Substitutions in an antibody Fv against a DUF4288 protein

The target is a DUF4288 domain-containing protein from Bacillales.

Target sequence: MRWEEVREQFPNEWIVCEALKSRSEEGYWLVDEVAVIDRFDDSAVAMKRYYELHREQPYREYGFFHTSREKLELREKWAGVRGPR

Starting Fv, with heavy and light chains each numbered sequentially: VH: QVELVQSGAEVKKPGESLKISCKGSGYSITDDIIGWVRQAPGKGLEWMGIIFPEGGDTRYSPSFQGQVTISADKSISTAYLQWSSLKASDTAMYYCARGPMYRGPGAFNYWGQGTLVTVSS VL: DIALTQPASVSGSPGQSITISCTGTSSDVIDYDGVSWYQQHPGKAPKLMIYEVSFRPSGVSNRFSGSKSGNTASLTISGLQAEDEADYYCSSLGLWEVGWVFGGGTKLTVL

Here is the predicted structure of the unmutated complex.
């Protein structure tokens, strides 16, 4: 799903997802399309779910985002030093 | 360049209110989890709580639940720590710190310079 | 509850290697994604030295390394220098309701 479609279907929710279509540009991670895995109304529950997925498959591009975010244009603070991939 | 700039030192009396700030520059705070950490004089670091500025959710350590309020104003990239009624035991250094929100390690990679709060009668 | 136990102090001479331990009350406390190490000099904010057990942020000397065995994480400082004299804290992502957990801290003295 495009992120704008996710926002329309699931307003005001935490989305745990995998990035299906994304790119890195000038220190930003730009995510256009996601596969929705789980939905929560609680940020800590969403974060816990993310870390469960990441622990099992650390190479997959999982994330958790709130649908109040208009675009997934996220500054990468770990660019060049984010662990082994 | 990323910075967290905290408000200046405070000298207060027991029972007074206080709100201290942590302003992010060089990025939007909605990209991170913002945490608050206490360090009493000569003591170790204690986690107080976090805010997810996107969505606005807060989580508190059990020791600080109901003792403080954590908030944020996304429009000015600022997080806050607030007491309604200070105690002498609130005398400490207070740090804000940020870590990745949407993916990444469970660690705080940037720290504010600290705000010293002194509460004495 | 969840706790991270560190020795109160360690010491070493310039040029030596030293190791600081961090033992959790449960192995979930020091999972691969949750263990980090912070250095704090007197009067300064903490600085992230190691994250995810063993990775260094950009700008951290390769004299600092991290490892884990069972429920014990370790920070190793090789080629010890005077400026390494500081307090060192381990940290792990705890239960979601609790957030982060810090160890009690270790004072490193360079003799």
């Amino acid at each position: 799903m495009r992120w704008e479609e996710v926002r329309e279907q699931f307003p005001n929710e935490w989305i745990v997802c995998e990035a299906l279509k994304s790119r890195s540009e000038e220190g930003y991670w730009l995510v256009d399309e996601v596969a929705v895995i789980d939905r929560f109304d609680d940020s800590a529950v969403a974060m816990k779910r993310y870390y469960e997925l990441h622990r099992e498959q650390p190479y997959r591009e999982y994330g958790f985002f709130h649908t109040s975010r208009e675009k997934l244009e996220l500054r990468e603070k770990w660019a060049g030093v984010r662990g082994p991939r | 360049q990323v910075e967290l700039v905290q408000s200046g030192a405070e000298v207060k009396k027991p029972g007074e209110s206080l709100k201290i700030s942590c302003k992010g520059s060089g990025y939007s705070i909605t990209d991170d989890i913002i945490g608050w950490v206490r360090q009493a004089p000569g003591k170790g670091l204690e986690w107080m709580g976090i805010i997810f500025p996107e969505g606005g959710d807060t989580r508190y350590s059990p020791s600080f639940q109901g003792q403080v309020t954590i908030s944020a104003d996304k429009s000015i990239s600022t997080a806050y720590l607030q007491w309604s009624s200070l105690k002498a035991s609130d005398t400490a250094m207070y740090y804000c710190a940020r870590g990745p929100m949407y993916r990444g390690p469970g660690a705080f990679n940037y720290w504010g310079q600290g705000t010293l709060v002194t509460v004495s009668s | 509850d969840i706790a991270l136990t560190q020795p109160a102090s360690v010491s070493g001479s310039p040029g030596q290697s030293i190791t600081i331990s961090c033992t959790g009350t449960s192995s979930d406390v020091i999972d691969y994604d949750g263990v980090s190490w912070y250095q704090q000099h007197p009067g300064k904010a903490p600085k992230l030295m190691i994250y995810e057990v063993s990775f260094r942020p950009s700008g951290v000397s390769n004299r600092f390394s991290g490892s884990k065995s069972g429920n014990t994480a370790s920070l190793t400082i090789s080629g010890l220098q005077a400026e390494d004299e500081a307090d060192y804290y381990c940290s792990s992502l705890g239960l979601w309701e609790v957030g982060w957990v810090f160890g009690g801290g270790t004072k490193l003295t360079v003799l």

All structures and effects on binding described here are computed estimates, untested by experiment.

1. What happens with G to Y at light position 34 and V to I at light 35? Prediction: The modelled interface improves, and this design becomes the reference. Where glycine made no lasting contact, tyrosine lies against target Y51, H54 and R55 and hydrogen-bonds to the backbone of Y51 and R55. Light 35 stays off the target, so the ring covering this helix is the likelier cause, though it is not tested alone.

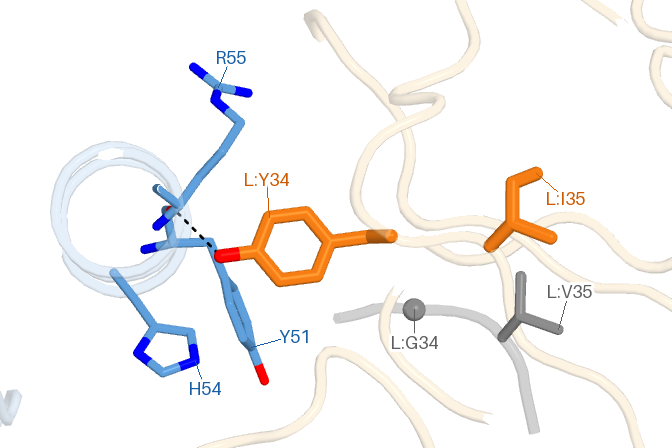
Light G to Y at 34 and V to I at 35 with target Y51, H54 and R55, showing old side chains in gray, new ones in orange and target residues in blue. In every panel, a dashed line is a polar contact in that particular model; the text goes by what most predictions agree on, which may be fewer bonds.

2. What about P to G at heavy 105, S to G at light 58 and W to P at light 96? Prediction: The set is computed to be favorable and is carried forward. Heavy 105 leaves target V81 to graze Y51 and H54, light 58 loses its backbone hydrogen bond with target G80, and light 96 still only brushes target K48. These contacts do not explain the gain.

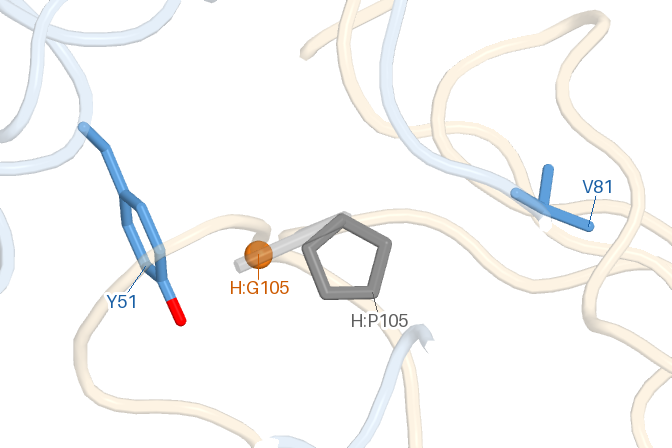
Heavy P to G at 105, with target Y51 and V81.

3. How does the reference respond to D to K at heavy 32 and E to V at heavy 54? Prediction: Affinity is expected to fall sharply, so the reference stays. Heavy 54 keeps target H66 but loses R69, and heavy D31 loses its salt bridge to that arginine. The new lysine sits near target R75. Removing two acids and adding a base probably suits these positive neighbors poorly.

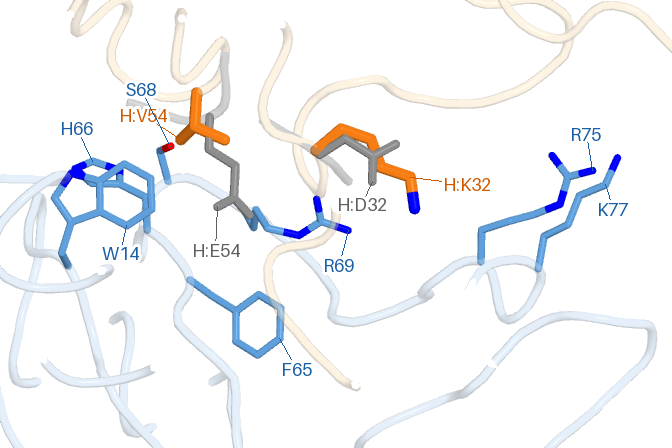
Heavy E to V at 54 and D to K at 32, with target residues including H66, R69 and R75.

4. What follows from G to E at heavy 26 and F to L at heavy 52? Prediction: Modelled binding is about the same, and neither substitution is kept. Leucine meets target W14, S43, M47 and F64 just as phenylalanine does, suggesting that this largely hydrophobic patch does not require a ring. Heavy 26 gives up only faint contacts.

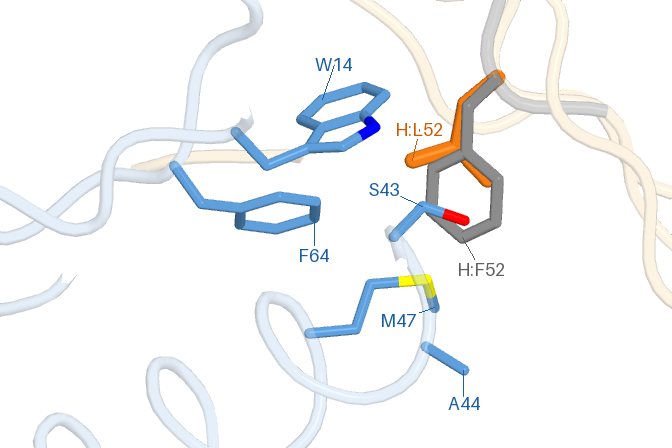
Heavy F to L at 52, with target W14, S43, A44, M47 and F64.

5. And M to P at heavy 101 alone? Prediction: It is predicted to weaken binding, and methionine stays. Proline preserves the backbone hydrogen bond with target F64 and adds contact with F65, but no longer reaches W14. The long, flexible methionine seems better able to span these aromatic strand residues.

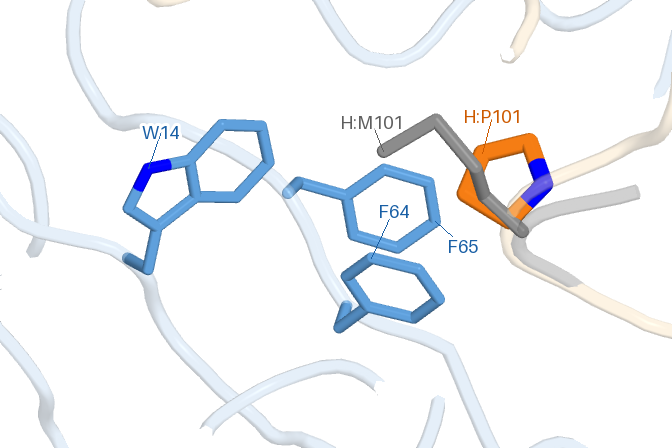
Heavy M to P at 101, with target W14, F64 and F65.

6. What do Y to R at light 34 and R to N at light 56 do? Prediction: The modelled interface deteriorates severely, and the pair is dropped. Arginine at 34 retains target Y51 but loses H54, R55 and the tyrosine's hydrogen bonds. Light 56 has no stable contact either way. Lost coverage of the helix, perhaps with repulsion from target R55, is a plausible cause.

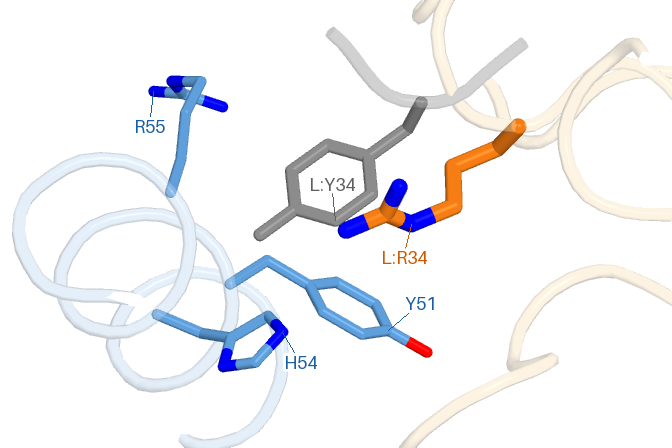
Light Y to R at 34, with target Y51, H54 and R55.

7. What if a round combines P to D at light 57 with W to R at light 100? Prediction: By the model, this variant is far less likely to bind, and the reference holds. Light 57 merely trades a glancing contact with target V81 for one with W78. Light 100 loses target M47, so replacing a large hydrophobic ring with a charge may be the costlier substitution.

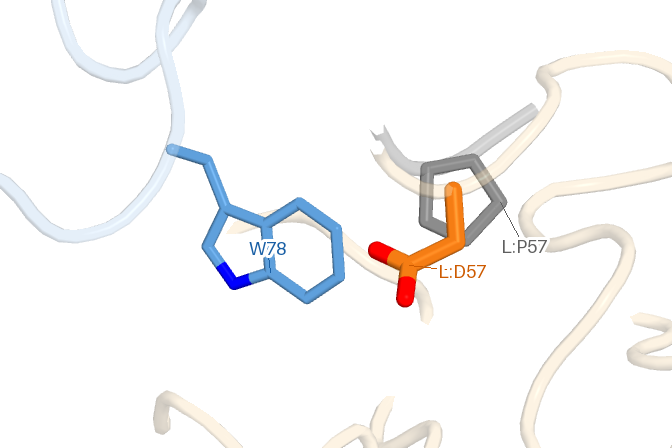
Light P to D at 57 near target W78, with the old binder laid onto the new pose.

8. How does G to T at heavy 99 fare? Prediction: It is expected to enhance affinity and joins the reference. Glycine has no persistent target contact, whereas threonine just reaches target M47 and Y51. It may fill a small gap or steady the loop, although such light contacts leave the reason uncertain.

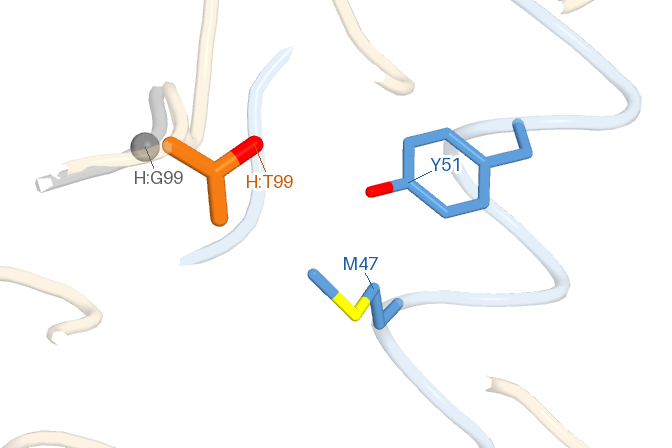
Heavy G to T at 99, with target M47 and Y51.

9. What comes of three heavy substitutions, D to Y at 32, I to L at 33 and R to Y at 103? Prediction: Together they are computed to be strongly unfavorable, and none is retained. Heavy Y32 gains a hydrogen bond to the backbone of target R75, while heavy 33 loses target F64. Heavy Y103 contacts target W29, W78 and R82 but lacks arginine's salt bridge to E61 and backbone bond with V81. The added aromatic contact apparently cannot offset the losses.

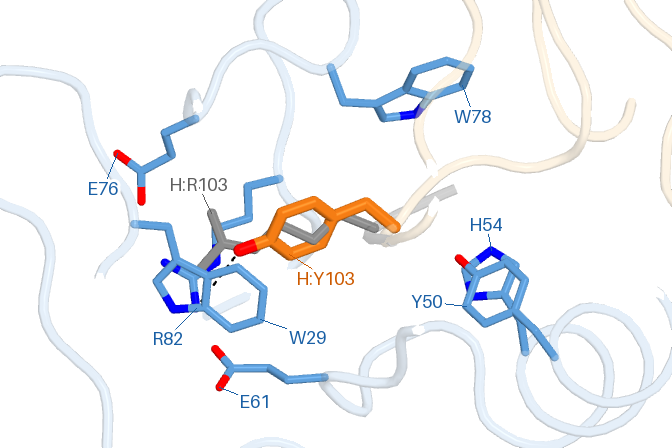
Heavy R to Y at 103, with target residues including W29, Y50, E61, W78 and R82.

10. What about T to R at heavy 99, R to P at heavy 103 and Y to L at light 34? Prediction: Binding is predicted to weaken greatly, leaving the reference in place. Heavy R99 gains a hydrogen bond to target Y51, but proline at heavy 103 forfeits target W29, Y50 and E61. Light L34 keeps only target Y51, without hydrogen bonds. Two polar networks disappear together, so the cost cannot be assigned to either.

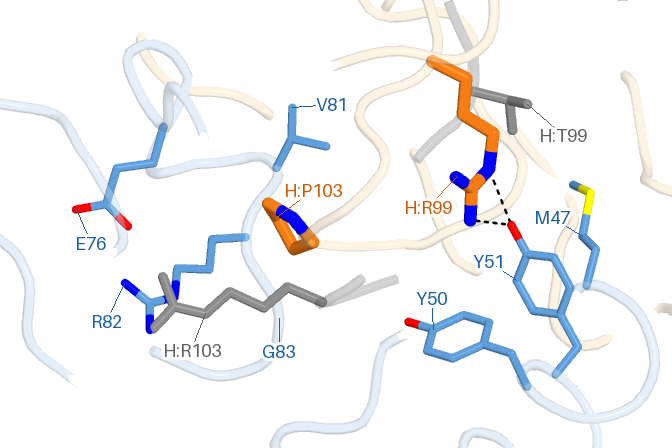
Heavy R to P at 103 and T to R at 99, with target residues including M47, Y50, Y51 and V81.

11. Does R to M at light 56 alter anything? Prediction: The computed effect is neutral, and arginine stays. Neither side chain engages the target. This tolerance supports the inference that light 34 drives the loss in round 6, although the replacement at 56 differs.

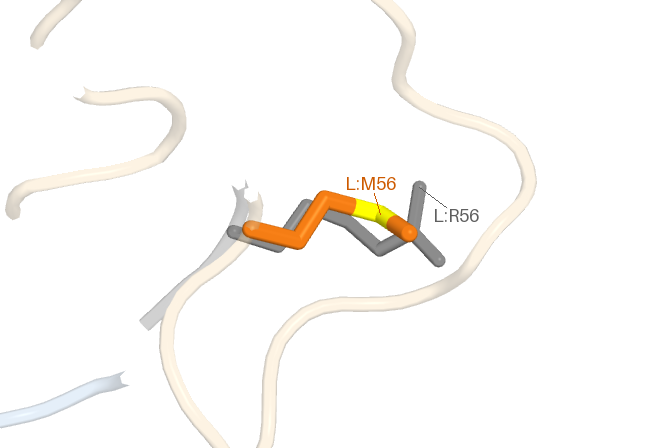
Light R to M at 56, with no target residue close enough to draw.

12. What results from R to V at heavy 98 and G to T at heavy 106? Prediction: The pair is expected to reduce affinity and is set aside. Valine still touches target W78 but lacks arginine's hydrogen bond to its backbone. Threonine sits more firmly against target Y51, yet heavy M101 loses its backbone bond with target F64. Either substitution could be shifting the loop.

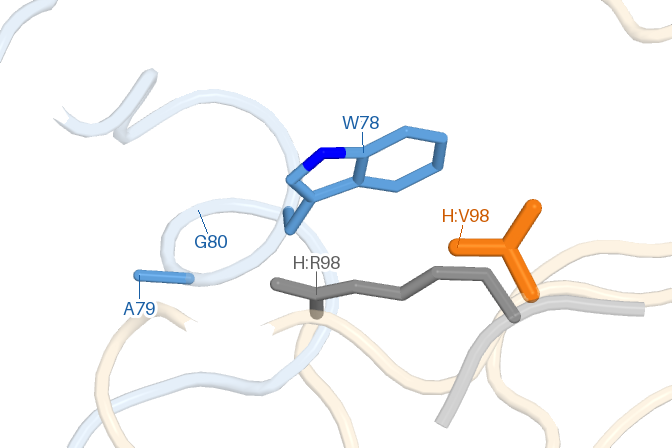
Heavy R to V at 98, with target W78, A79 and G80.

13. And D to L at heavy 57 by itself? Prediction: The modelled interface deteriorates markedly, so aspartate remains. Aspartate hydrogen-bonds to target S43, whereas leucine rests against A44 and M47. Heavy V2 and Y27 also lose target W78, hinting at a wider shift. A short polar side chain appears more useful here than extra hydrophobic contact.

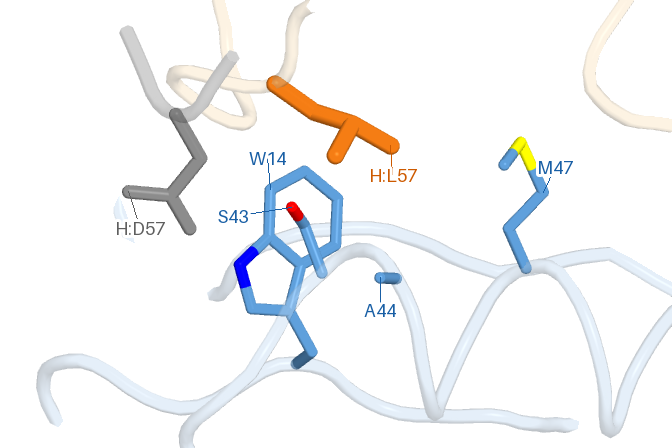
Heavy D to L at 57, with target W14, S43, A44 and M47.

14. How do D to M at heavy 32, R to W at heavy 98 and E to L at light 52 combine? Prediction: The model makes this design much less likely to bind, and it is discarded. Heavy 32 loses a faint contact with target W78. Heavy 98 and light 52 still touch target W78 and H54, respectively, but lose their hydrogen bonds to them. Heavy R103 also comes near target R82, which may add repulsion.

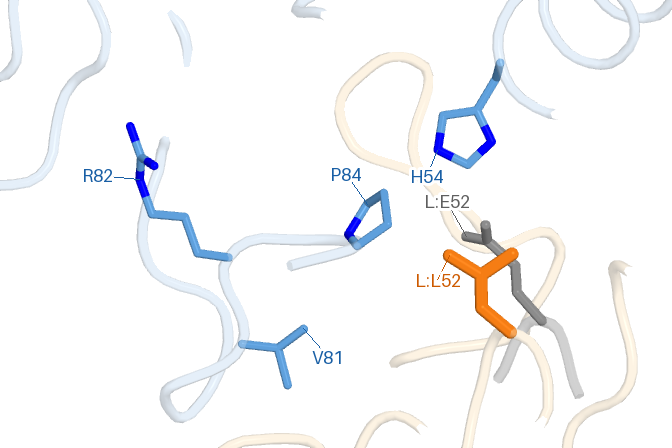
Light E to L at 52, with target H54, V81, R82 and P84.

15. What does D to W at light 33 bring? Prediction: Expected affinity hardly changes, and the reference stands. Tryptophan gives up the salt bridge to target R55 but stays against that residue and reaches P58. The broader contact may compensate for the lost charge pair.

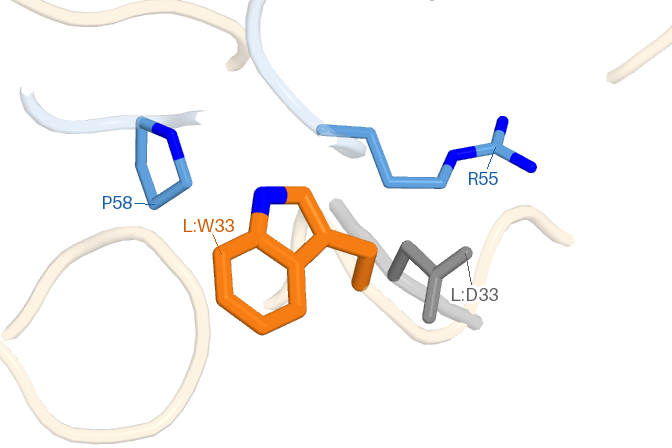
Light D to W at 33, with target R55 and P58.

16. What happens when the heavy chain takes I to L at 50, F to Y at 52 and R to H at 103? Prediction: This set is computed to be unfavorable and is not adopted. Heavy 50 loses a slight contact with target M47, while heavy 52 exchanges target A44 for W14 and F64. Histidine hydrogen-bonds to target E61 and E76 in place of the E61 salt bridge. Being shorter and mostly neutral, it may only partly replace arginine.

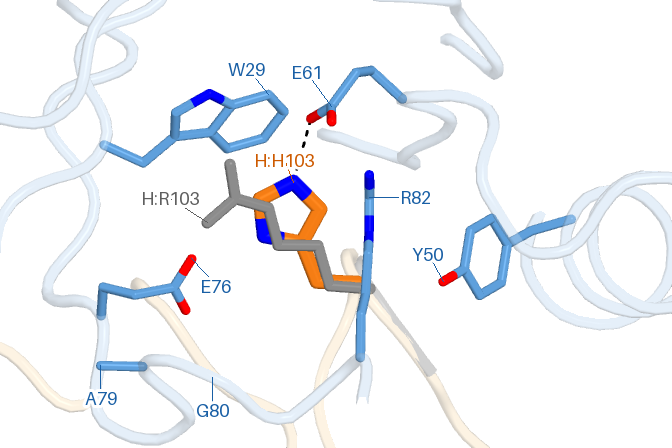
Heavy R to H at 103, with target residues including W29, Y50, E61, E76 and R82.

17. What about I to N at heavy 50 and R to Y at heavy 98? Prediction: These substitutions are predicted to weaken binding, so the reference is unchanged. Asparagine loses the slight contact with target M47. Tyrosine only skims target K77, abandoning arginine's contact and hydrogen bond with W78. Either loss could contribute.

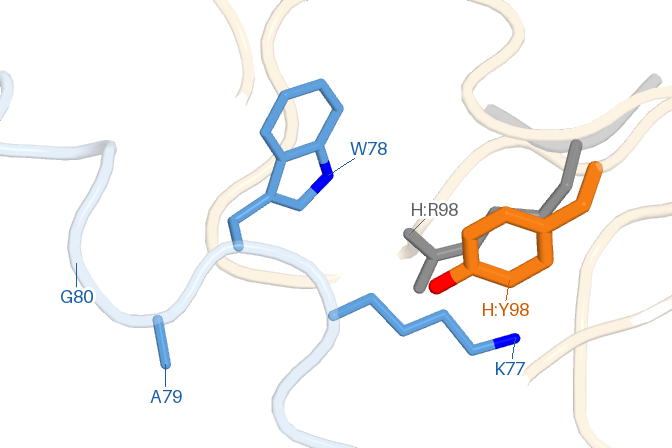
Heavy R to Y at 98, with target K77, W78, A79 and G80.

The best design overall comes from round 8 and is predicted to bind far better than the start. It carries heavy T99 and G105 with light Y34, I35, G58 and P96.

Final sequence: VH: QVELVQSGAEVKKPGESLKISCKGSGYSITDDIIGWVRQAPGKGLEWMGIIFPEGGDTRYSPSFQGQVTISADKSISTAYLQWSSLKASDTAMYYCARTPMYRGGGAFNYWGQGTLVTVSS VL: DIALTQPASVSGSPGQSITISCTGTSSDVIDYDYISWYQQHPGKAPKLMIYEVSFRPGGVSNRFSGSKSGNTASLTISGLQAEDEADYYCSSLGLPEVGWVFGGGTKLTVL

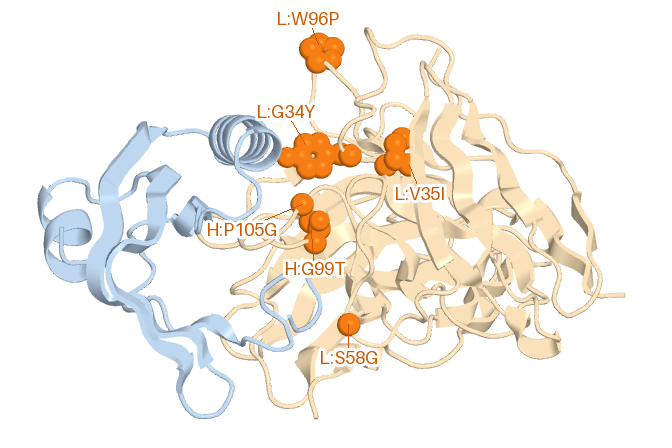
The final complex, with the target pale blue, the binder pale orange and side chains that differ from the start as orange spheres.

What, then, does this target want from a binder? Along the target helix bearing Y51, H54 and R55, the predictions favor tyrosine at light 34, offering both a ring and hydrogen bonding, though it is always varied alongside other positions. Single substitutions support threonine over glycine at heavy 99 beside target M47 and Y51, aspartate over leucine at heavy 57 for target S43, and methionine over proline at heavy 101 against target W14 and F64.

Combined substitutions suggest keeping arginine at heavy 103 for target E61, arginine at heavy 98 for the backbone of target W78, tryptophan at light 100, and acidic residues near target R69. Heavy 52 appears to accept either leucine or phenylalanine, and light 33 either aspartate or tryptophan. The predictions generally disfavor adding positive charge near the target's arginines or trading hydrogen-bonding side chains for hydrophobic bulk.